User: What is the target, and how does the starting antibody sit on it?

Target, a putative gamma-glutamylcyclotransferase from Eubacteriales: MIKIFVYGTLMRGGCYHKQFLAGHKFLGKGVISDYALYDLGSYPGIVPEEGEQVKGEVYGIDWRTMHKIDDLEDKGSLYSRKRVKVMLEDGKFTRAYIYVWNGPVSPENKVDFDRQPWREKDS

Starting Fv: VH: QVQLQESGPGLVAPSQSLSITCTVSGFSLSSSEVNWVRQPPGKGLEWLGMIYDERFLYYNSALKSRLSISKDNSKSQVFLKMNSLHTDDTARYYCARSDKLRFDYWGQGTTLTVSS VL: DIVLTQSPASLSASVGETVTITCRASGNIKNRVAWYQQKQGKSPQLLVYSAKKLADGVPSRFSGSGSGTQYSLKINSLQPEDFGSYYCQHAVSLPLTFGGGTKLEIK

Modelled complex:
Amino acid sequence: MIKIFVYGTLMRGGCYHKQFLAGHKFLGKGVISDYALYDLGSYPGIVPEEGEQVKGEVYGIDWRTMHKIDDLEDKGSLYSRKRVKVMLEDGKFTRAYIYVWNGPVSPENKVDFDRQPWREKDS
Amino acid sequence: QVQLQESGPGLVAPSQSLSITCTVSGFSLSSSEVNWVRQPPGKGLEWLGMIYDERFLYYNSALKSRLSISKDNSKSQVFLKMNSLHTDDTARYYCARSDKLRFDYWGQGTTLTVSS
Amino acid sequence: DIVLTQSPASLSASVGETVTITCRASGNIKNRVAWYQQKQGKSPQLLVYSAKKLADGVPSRFSGSGSGTQYSLKINSLQPEDFGSYYCQHAVSLPLTFGGGTKLEIK
């Protein structure tokens, strides 16, 4: 079982959740440290930033699903896949894969922790 | 089908202002990135700026003081304004849609000549 | 600002030859690289994105490669419709910048 931490369009209620994560085990809500969340318009991204935190959801998936998500995230260009420690709501730690944004961010679009999780805007 | 089409004044005197309109069809402007790129005659491409909405509006810093990009979602139009024109601003001006800053559809471009 | 240096600036080749165009970046651009073809009097068209992925409808004789600061566009078995100018572009930071271009002429 592979663990993934999601913070954007793959979360419950997001536009890609049903396609990629429906039917996979929800392992809990969690927080990662030393990353900042940025709103990029129709999608979000996280970048390394000491002292910042990101809220998200952890799912157990298989390698076939991981490969499909790698394609969605254009792994190795748009996003880099990394493995990090996640603190779950029950205080337990786990390790999960995340997708880290490789593009530009603007400081004015940082989503502070108290305004997370990120949610899609209606179009 | 995704289409972008620029319209502009063609010829403008130095020190005047430019206004170019990009009319789009085949996609939702309210949920899309639209960029402006120019190309002087016989030269390469220069990115001018990008608008997604008022919060996600970026300018090339070299030109920022003279540029204004805006849009009207109800008219499916994106606008480029540039003040204090010089002859160096003579170029073909393109609008282009991007998908995560990759320019997947371009307009045909409109030529601006800045001449006395 | 990240500067993209393309080489060669111009290139003459015959139909059927294989050519390679390079794009060197002044900093790591993390495969956030696209390649565009511009035929004379026309707008640019996307050929390659994410360094090596072909855009829809692009013939398989085109391929992209590279990593870090060095990237290449290769055209196998050059066809008459391939002449024109080629530009690389990065999207790792603002401003977005293009390479200076490579003009490909048929001998």

Expert: All structures and outcomes here come from computation, not experiment. H: and L: mark the antibody's heavy and light chains, and target residues have no prefix. Numbering is sequential along each chain.

The antibody mostly covers loops. CDR-H2 lies over Asp39 to Ser42 and Asn109, while CDR-H3 reaches Tyr43, Leu78 and Pro104. H:Arg102 and L:Lys53 form salt bridges with Asp74, and CDR-L1 meets Gly76 to Leu78 and Asn102.

User: What does H:K100R/L:R32M/L:K52H do?

Expert: H:Lys100 rests against Tyr43 and Leu78, L:Arg32 lies against Ser77, Leu78 and Asn102, and L:Lys52 has no lasting contact. The variant is expected to enhance affinity and becomes the current lead.

H:Arg100 keeps the packing and adds a hydrogen bond to the Leu72 backbone. L:Met32 extends its contacts to Gly103, while L:His52 stays clear. Arginine's reach and methionine's fit beside a leucine may both help, but their contributions cannot be separated.

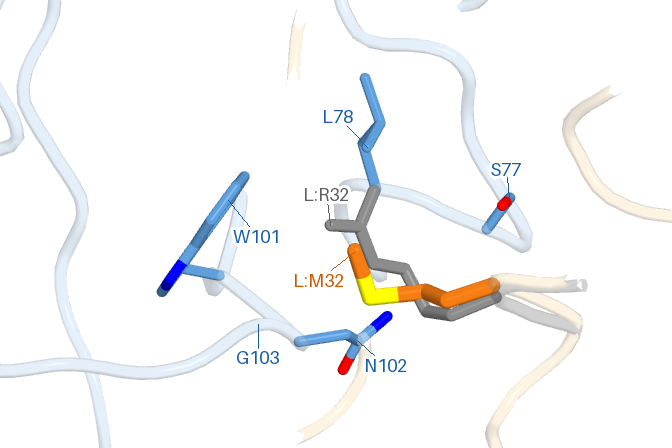
L:R32M is shown near Ser77, Leu78, Trp101, Asn102 and Gly103, with the old side chain gray, the new one orange and target residues blue. Each close-up shows one of several predicted models, with close polar atoms joined by dashes; the text counts only contacts that most of the models share.

User: And H:F56N?

Expert: H:Phe56, in CDR-H2, lies across Asp39, Leu40, Gly41 and Asn109. This replacement is predicted to stabilize the complex greatly, so it is carried forward.

H:Asn56 only grazes those residues and Lys121, but the H:Arg55 backbone gains a hydrogen bond to Asn109. A smaller polar side chain probably suits this polar patch and lets the loop settle.

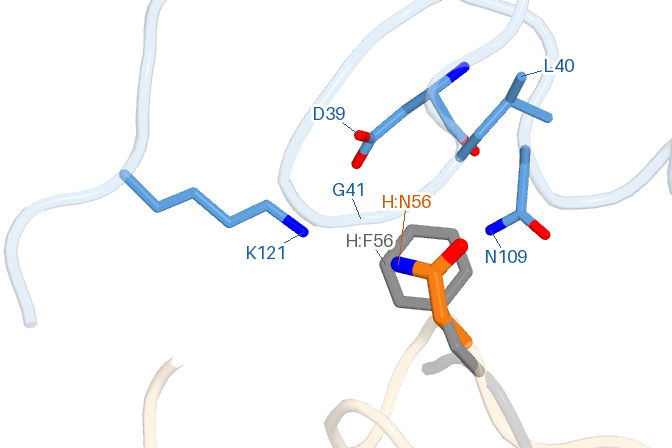
H:F56N is shown with Asp39, Leu40, Gly41, Asn109 and Lys121.

User: What about H:S30N/H:D104V/L:L94Y?

Expert: H:Ser30 brushes Ser123, H:Asp104 has no stable contact, and L:Leu94 sits against Pro104. Together the replacements are expected to enhance affinity, and all join the current lead.

H:Asn30 hydrogen-bonds to the Asp122 backbone, L:Tyr94 stays against Pro104, and H:Val104 remains off the target. H:Asn56 also gains a hydrogen bond to Asn109. The added bonds and an aromatic ring beside proline are plausible contributors, though none is isolated.

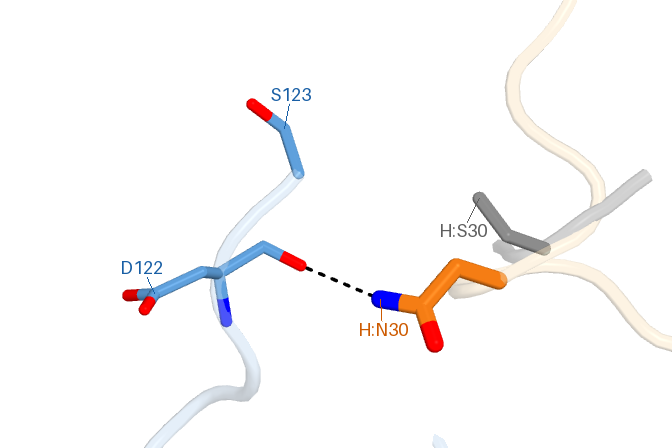
H:S30N is shown beside Asp122 and Ser123.

User: How does L:V92Y fare?

Expert: L:Val92, in CDR-L3, only skims Asn102, Gly103 and Pro104. Tyrosine here is predicted to stabilize the complex and is kept.

Its own contacts remain just as faint. The gains appear in the heavy chain, where H:Glu33 hydrogen-bonds to Ser42 and H:Asn56 to Asp39. The effect may be indirect, since the local contacts do not explain it.

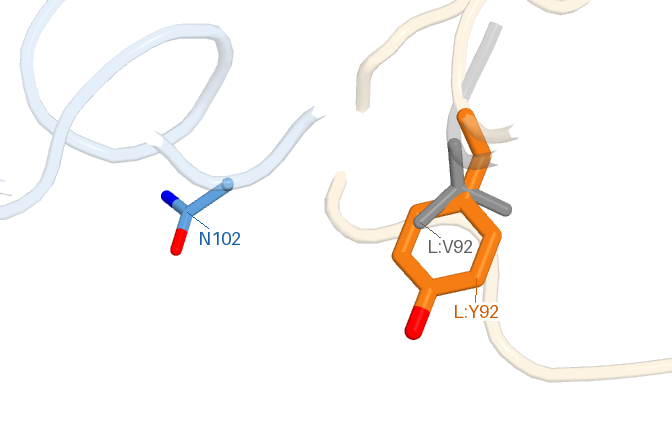
L:V92Y is shown near Asn102.

User: What happens with H:R55I/L:K30Y/L:N31D?

Expert: H:Arg55 hydrogen-bonds to the Glu108 backbone and, through its own backbone, to Asn109, although it sits near the like-charged Arg115. L:Lys30 touches Asn102, and L:Asn31 bonds to Ser77 and the Gly76 backbone. The combination is expected to reduce affinity sharply, so the current lead stands.

H:Ile55 merely leans on Asn109, L:Tyr30 still touches Asn102, and L:Asp31 loses the Gly76 bond. Neither isoleucine nor charged aspartate has a side-chain donor for a backbone carbonyl, which may explain the loss, but no single replacement can be blamed.

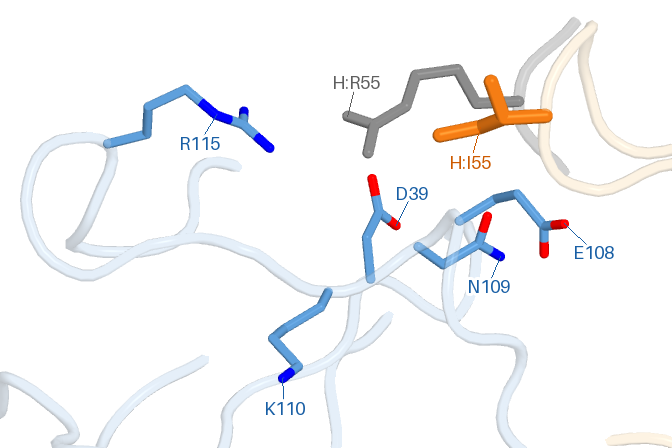
H:R55I is shown with Asp39, Glu108, Asn109, Lys110 and Arg115.

User: And L:S93F?

Expert: L:Ser93 makes only glancing contact with Pro104. The replacement is predicted to destabilize the complex and is dropped.

Phenylalanine gets no better hold on the proline, while H:Glu33 loses its bonds to Ser42 and H:Asn56 leaves Gly41. The added bulk may shift the antibody without supplying useful packing.

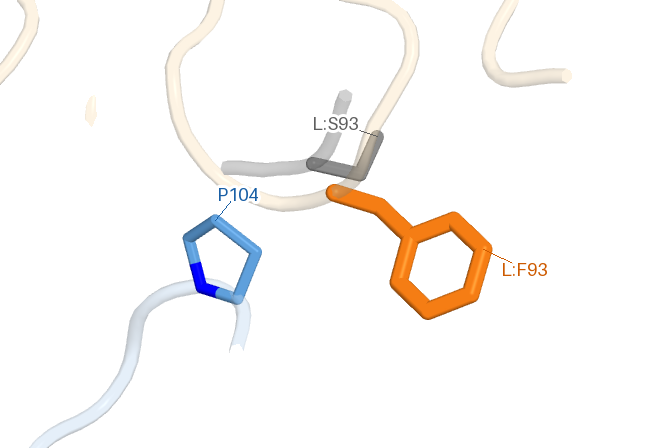
L:S93F is shown near Pro104.

User: What does L:Y92E do?

Expert: L:Tyr92 lightly brushes Asn102 to Pro104. With glutamate, the variant is expected to reduce affinity, so tyrosine stays.

L:Glu92 brushes the same residues, and the heavy-chain contacts of H:Glu33 with Ser42 and H:Asn56 with Gly41 again disappear. Tyrosine outperforms both valine and glutamate, perhaps by supporting the loop's shape, though direct contacts do not distinguish them.

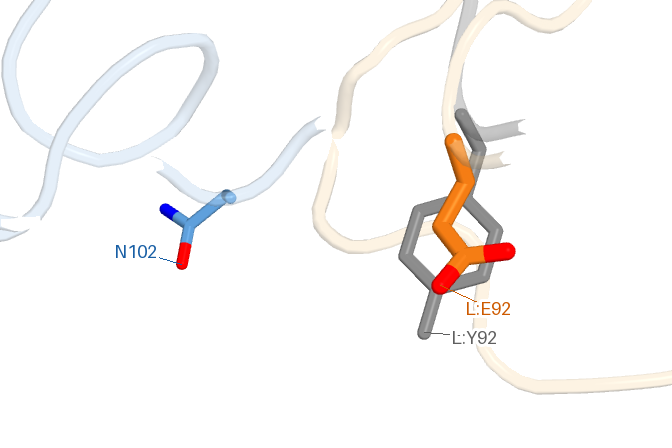
L:Y92E is shown near Asn102.

User: What about H:Y52E/H:N56Y/L:S50Y?

Expert: H:Tyr52 covers Gly41, Ser42 and Lys121. H:Asn56 bonds to Asp39 and Asn109, and L:Ser50 to Asp74 and Ser77. This set is predicted to destabilize the complex severely and is discarded.

No reliable binding arrangement emerges, so new contacts cannot be described. Removing one ring while putting large rings in place of small hydrogen-bonding residues could disrupt the fit on both chains.

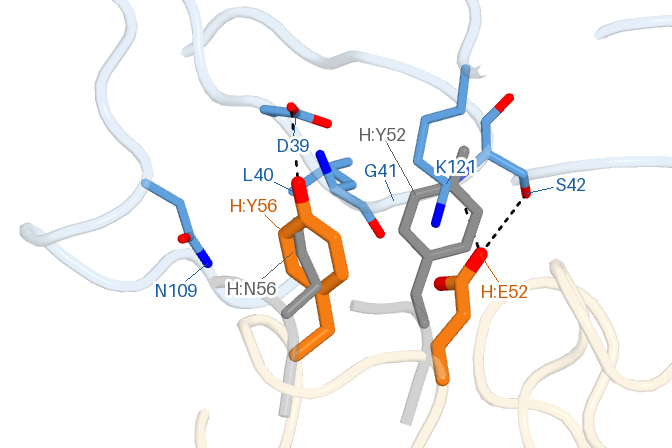
H:N56Y and H:Y52E are shown with Asp39, Leu40, Gly41, Ser42, Asn109 and Lys121.

User: How does L:Y94D fare?

Expert: L:Tyr94 rests against Pro104. Aspartate is expected to reduce affinity greatly, leaving the current lead unchanged.

L:Asp94 has no lasting contact. H:Leu101 also loses Pro104, H:Tyr58 loses Ser106, and H:Arg102 loses Leu78. A short charged group probably cannot cover the proline's nonpolar ring, and neighboring packing seems to loosen as a result.

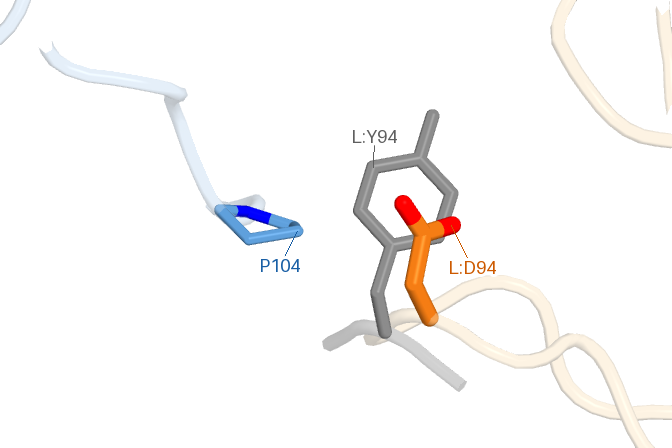
L:Y94D is shown near Pro104.

User: And L:Y94K?

Expert: This replaces the same tyrosine against Pro104 with the opposite charge. It too is predicted to destabilize the complex strongly and is not kept.

L:Lys94 makes no stable contact. L:Tyr92 moves against Pro104 and L:Lys30 bonds to the Asn102 backbone, but H:Arg55 and H:Asn56 lose their bonds to Asn109. Since either charge fares poorly, the position probably needs an uncharged surface.

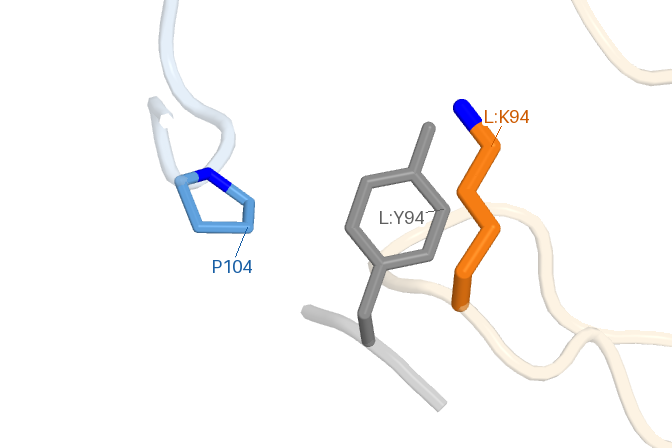
L:Y94K is shown near Pro104.

User: What does H:N56Y do alone?

Expert: H:Asn56 hydrogen-bonds to Asp39 and Asn109 while touching Gly41. A large drop in affinity is expected, so asparagine remains.

H:Tyr56 lies against Leu40 and Gly41 without those bonds, and H:Arg55 loses its bonds to Glu108 and Asn109. The ring seems too bulky for this polar network. It could account for much of the loss with H:Y52E/H:N56Y/L:S50Y, leaving the other replacements' effects unknown.

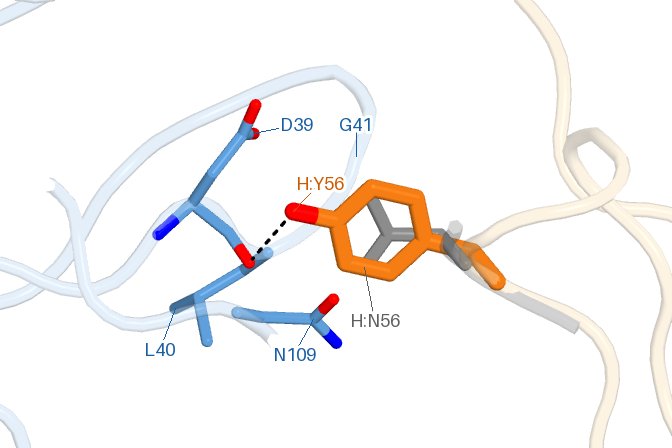
H:N56Y is shown with Asp39, Leu40, Gly41 and Asn109.

User: And H:N56H?

Expert: The same asparagine, linking Asp39 and Asn109, gives way to a smaller ring. Predicted affinity is essentially unchanged, and the current lead is retained.

H:His56 hydrogen-bonds to Asn109 and to the backbones of Asp39 and Gly41. Its ring nitrogens apparently stand in for asparagine's amide. The H:Glu33 bonds to Ser42 vanish here too, so their loss need not be costly.

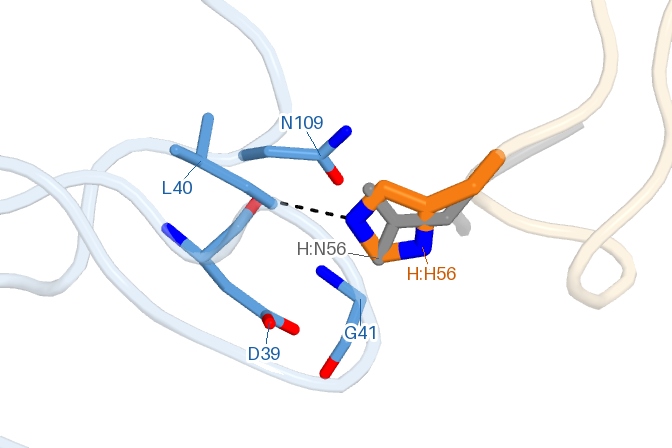
H:N56H is shown with Asp39, Leu40, Gly41 and Asn109.

User: What happens with H:E33S/L:Y49L/L:S50N?

Expert: H:Glu33 bonds to Ser42, the framework residue L:Tyr49 lies against Asp74, and L:Ser50 bonds to Asp74 and Ser77. The variant is predicted to destabilize the complex substantially and is set aside.

H:Ser33 loses steady contact and L:Leu49 only grazes Asp74, though L:Asn50 preserves the hydrogen bonds. L:Lys53 also loses its salt bridge and hydrogen bond with Asp71. Weaker contact around Asp71 and Asp74 may contribute, but the replacements cannot be judged separately.

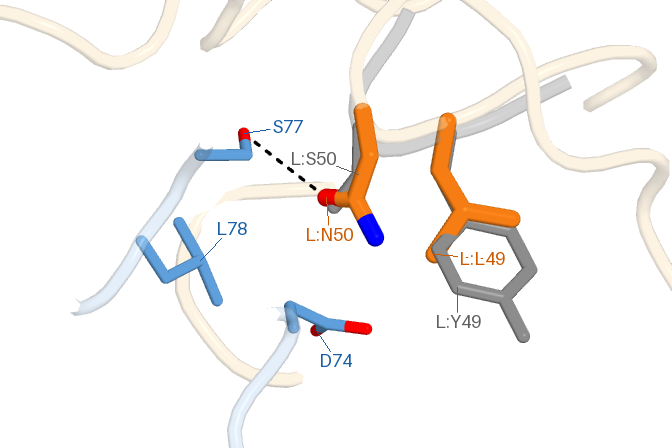
L:S50N and L:Y49L are shown with Asp74, Ser77 and Leu78.

User: What about H:N56F?

Expert: This returns the starting residue in place of the asparagine bonded to Asp39 and Asn109. It is expected to reduce affinity markedly, so asparagine stays.

H:Phe56 again spreads over Asp39 to Gly41 and Asn109 without hydrogen bonding. H:Arg55 trades its Glu108 bond for a salt bridge with Asp39, near the like-charged Lys121. Compact hydrogen-bonding groups appear to serve this site better than broad aromatic packing.

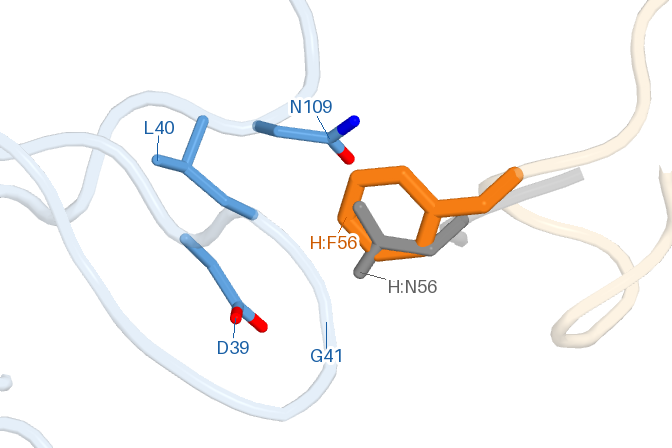
H:N56F is shown with Asp39, Leu40, Gly41 and Asn109.

User: And H:R102H/L:K53N/L:Y94I?

Expert: H:Arg102 pairs with Asp74 and touches Leu78, L:Lys53 pairs with Asp71 and Asp74, and L:Tyr94 meets Pro104. A large destabilization of the complex is predicted, and the current lead holds.

H:His102 has no lasting contact and L:Asn53 only skims Asp74, whereas L:Ile94 still lies against Pro104. Losing the salt bridges to this acidic patch is the likeliest cause, though isoleucine may also contribute.

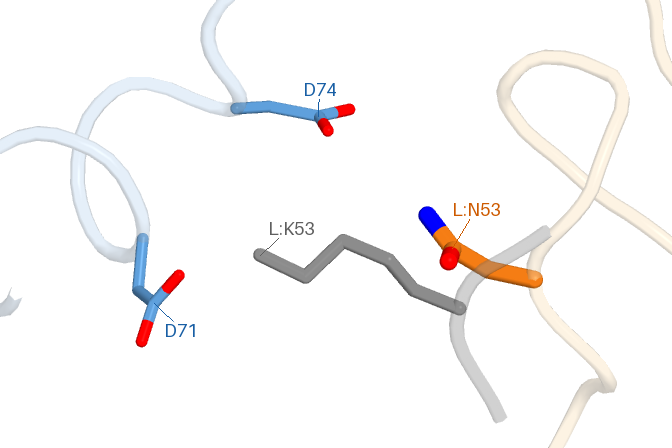
L:K53N is shown with Asp71 and Asp74.

User: Which design is best overall?

Expert: It is the current lead as it stands after L:V92Y, carrying H:S30N/H:F56N/H:K100R/H:D104V/L:R32M/L:K52H/L:V92Y/L:L94Y. It is expected to enhance affinity greatly over the start, and its interface is modelled with confidence.

Final Fv: VH: QVQLQESGPGLVAPSQSLSITCTVSGFSLNSSEVNWVRQPPGKGLEWLGMIYDERNLYYNSALKSRLSISKDNSKSQVFLKMNSLHTDDTARYYCARSDRLRFVYWGQGTTLTVSS VL: DIVLTQSPASLSASVGETVTITCRASGNIKNMVAWYQQKQGKSPQLLVYSAHKLADGVPSRFSGSGSGTQYSLKINSLQPEDFGSYYCQHAYSYPLTFGGGTKLEIK

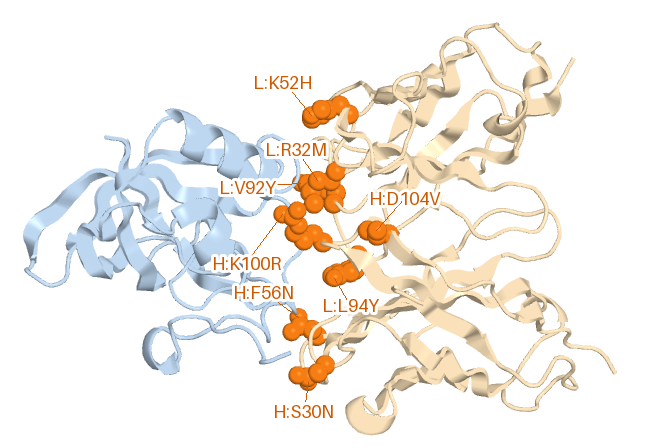
The whole final complex is shown with the target pale blue, the binder pale orange and side chains that differ from the start as orange spheres.

User: What does this target want from a binder?

Expert: The predictions most clearly favor a compact hydrogen-bonding residue at H:56, asparagine or histidine, facing Asp39 and Asn109. They also favor tyrosine at L:94 against Pro104, and at L:92 for less obvious reasons.

Evidence from combined replacements supports positive charges at H:100, H:102 and L:53 toward Glu73, Asp74 and Asp71. It also supports backbone-directed donors at H:30, H:55 and L:31, and methionine at L:32 beside Leu78.

The predictions argue against phenylalanine or tyrosine at H:56, either charge at L:94, glutamate at L:92 and phenylalanine at L:93. More tentatively, they discourage removing the salt bridges around Asp74.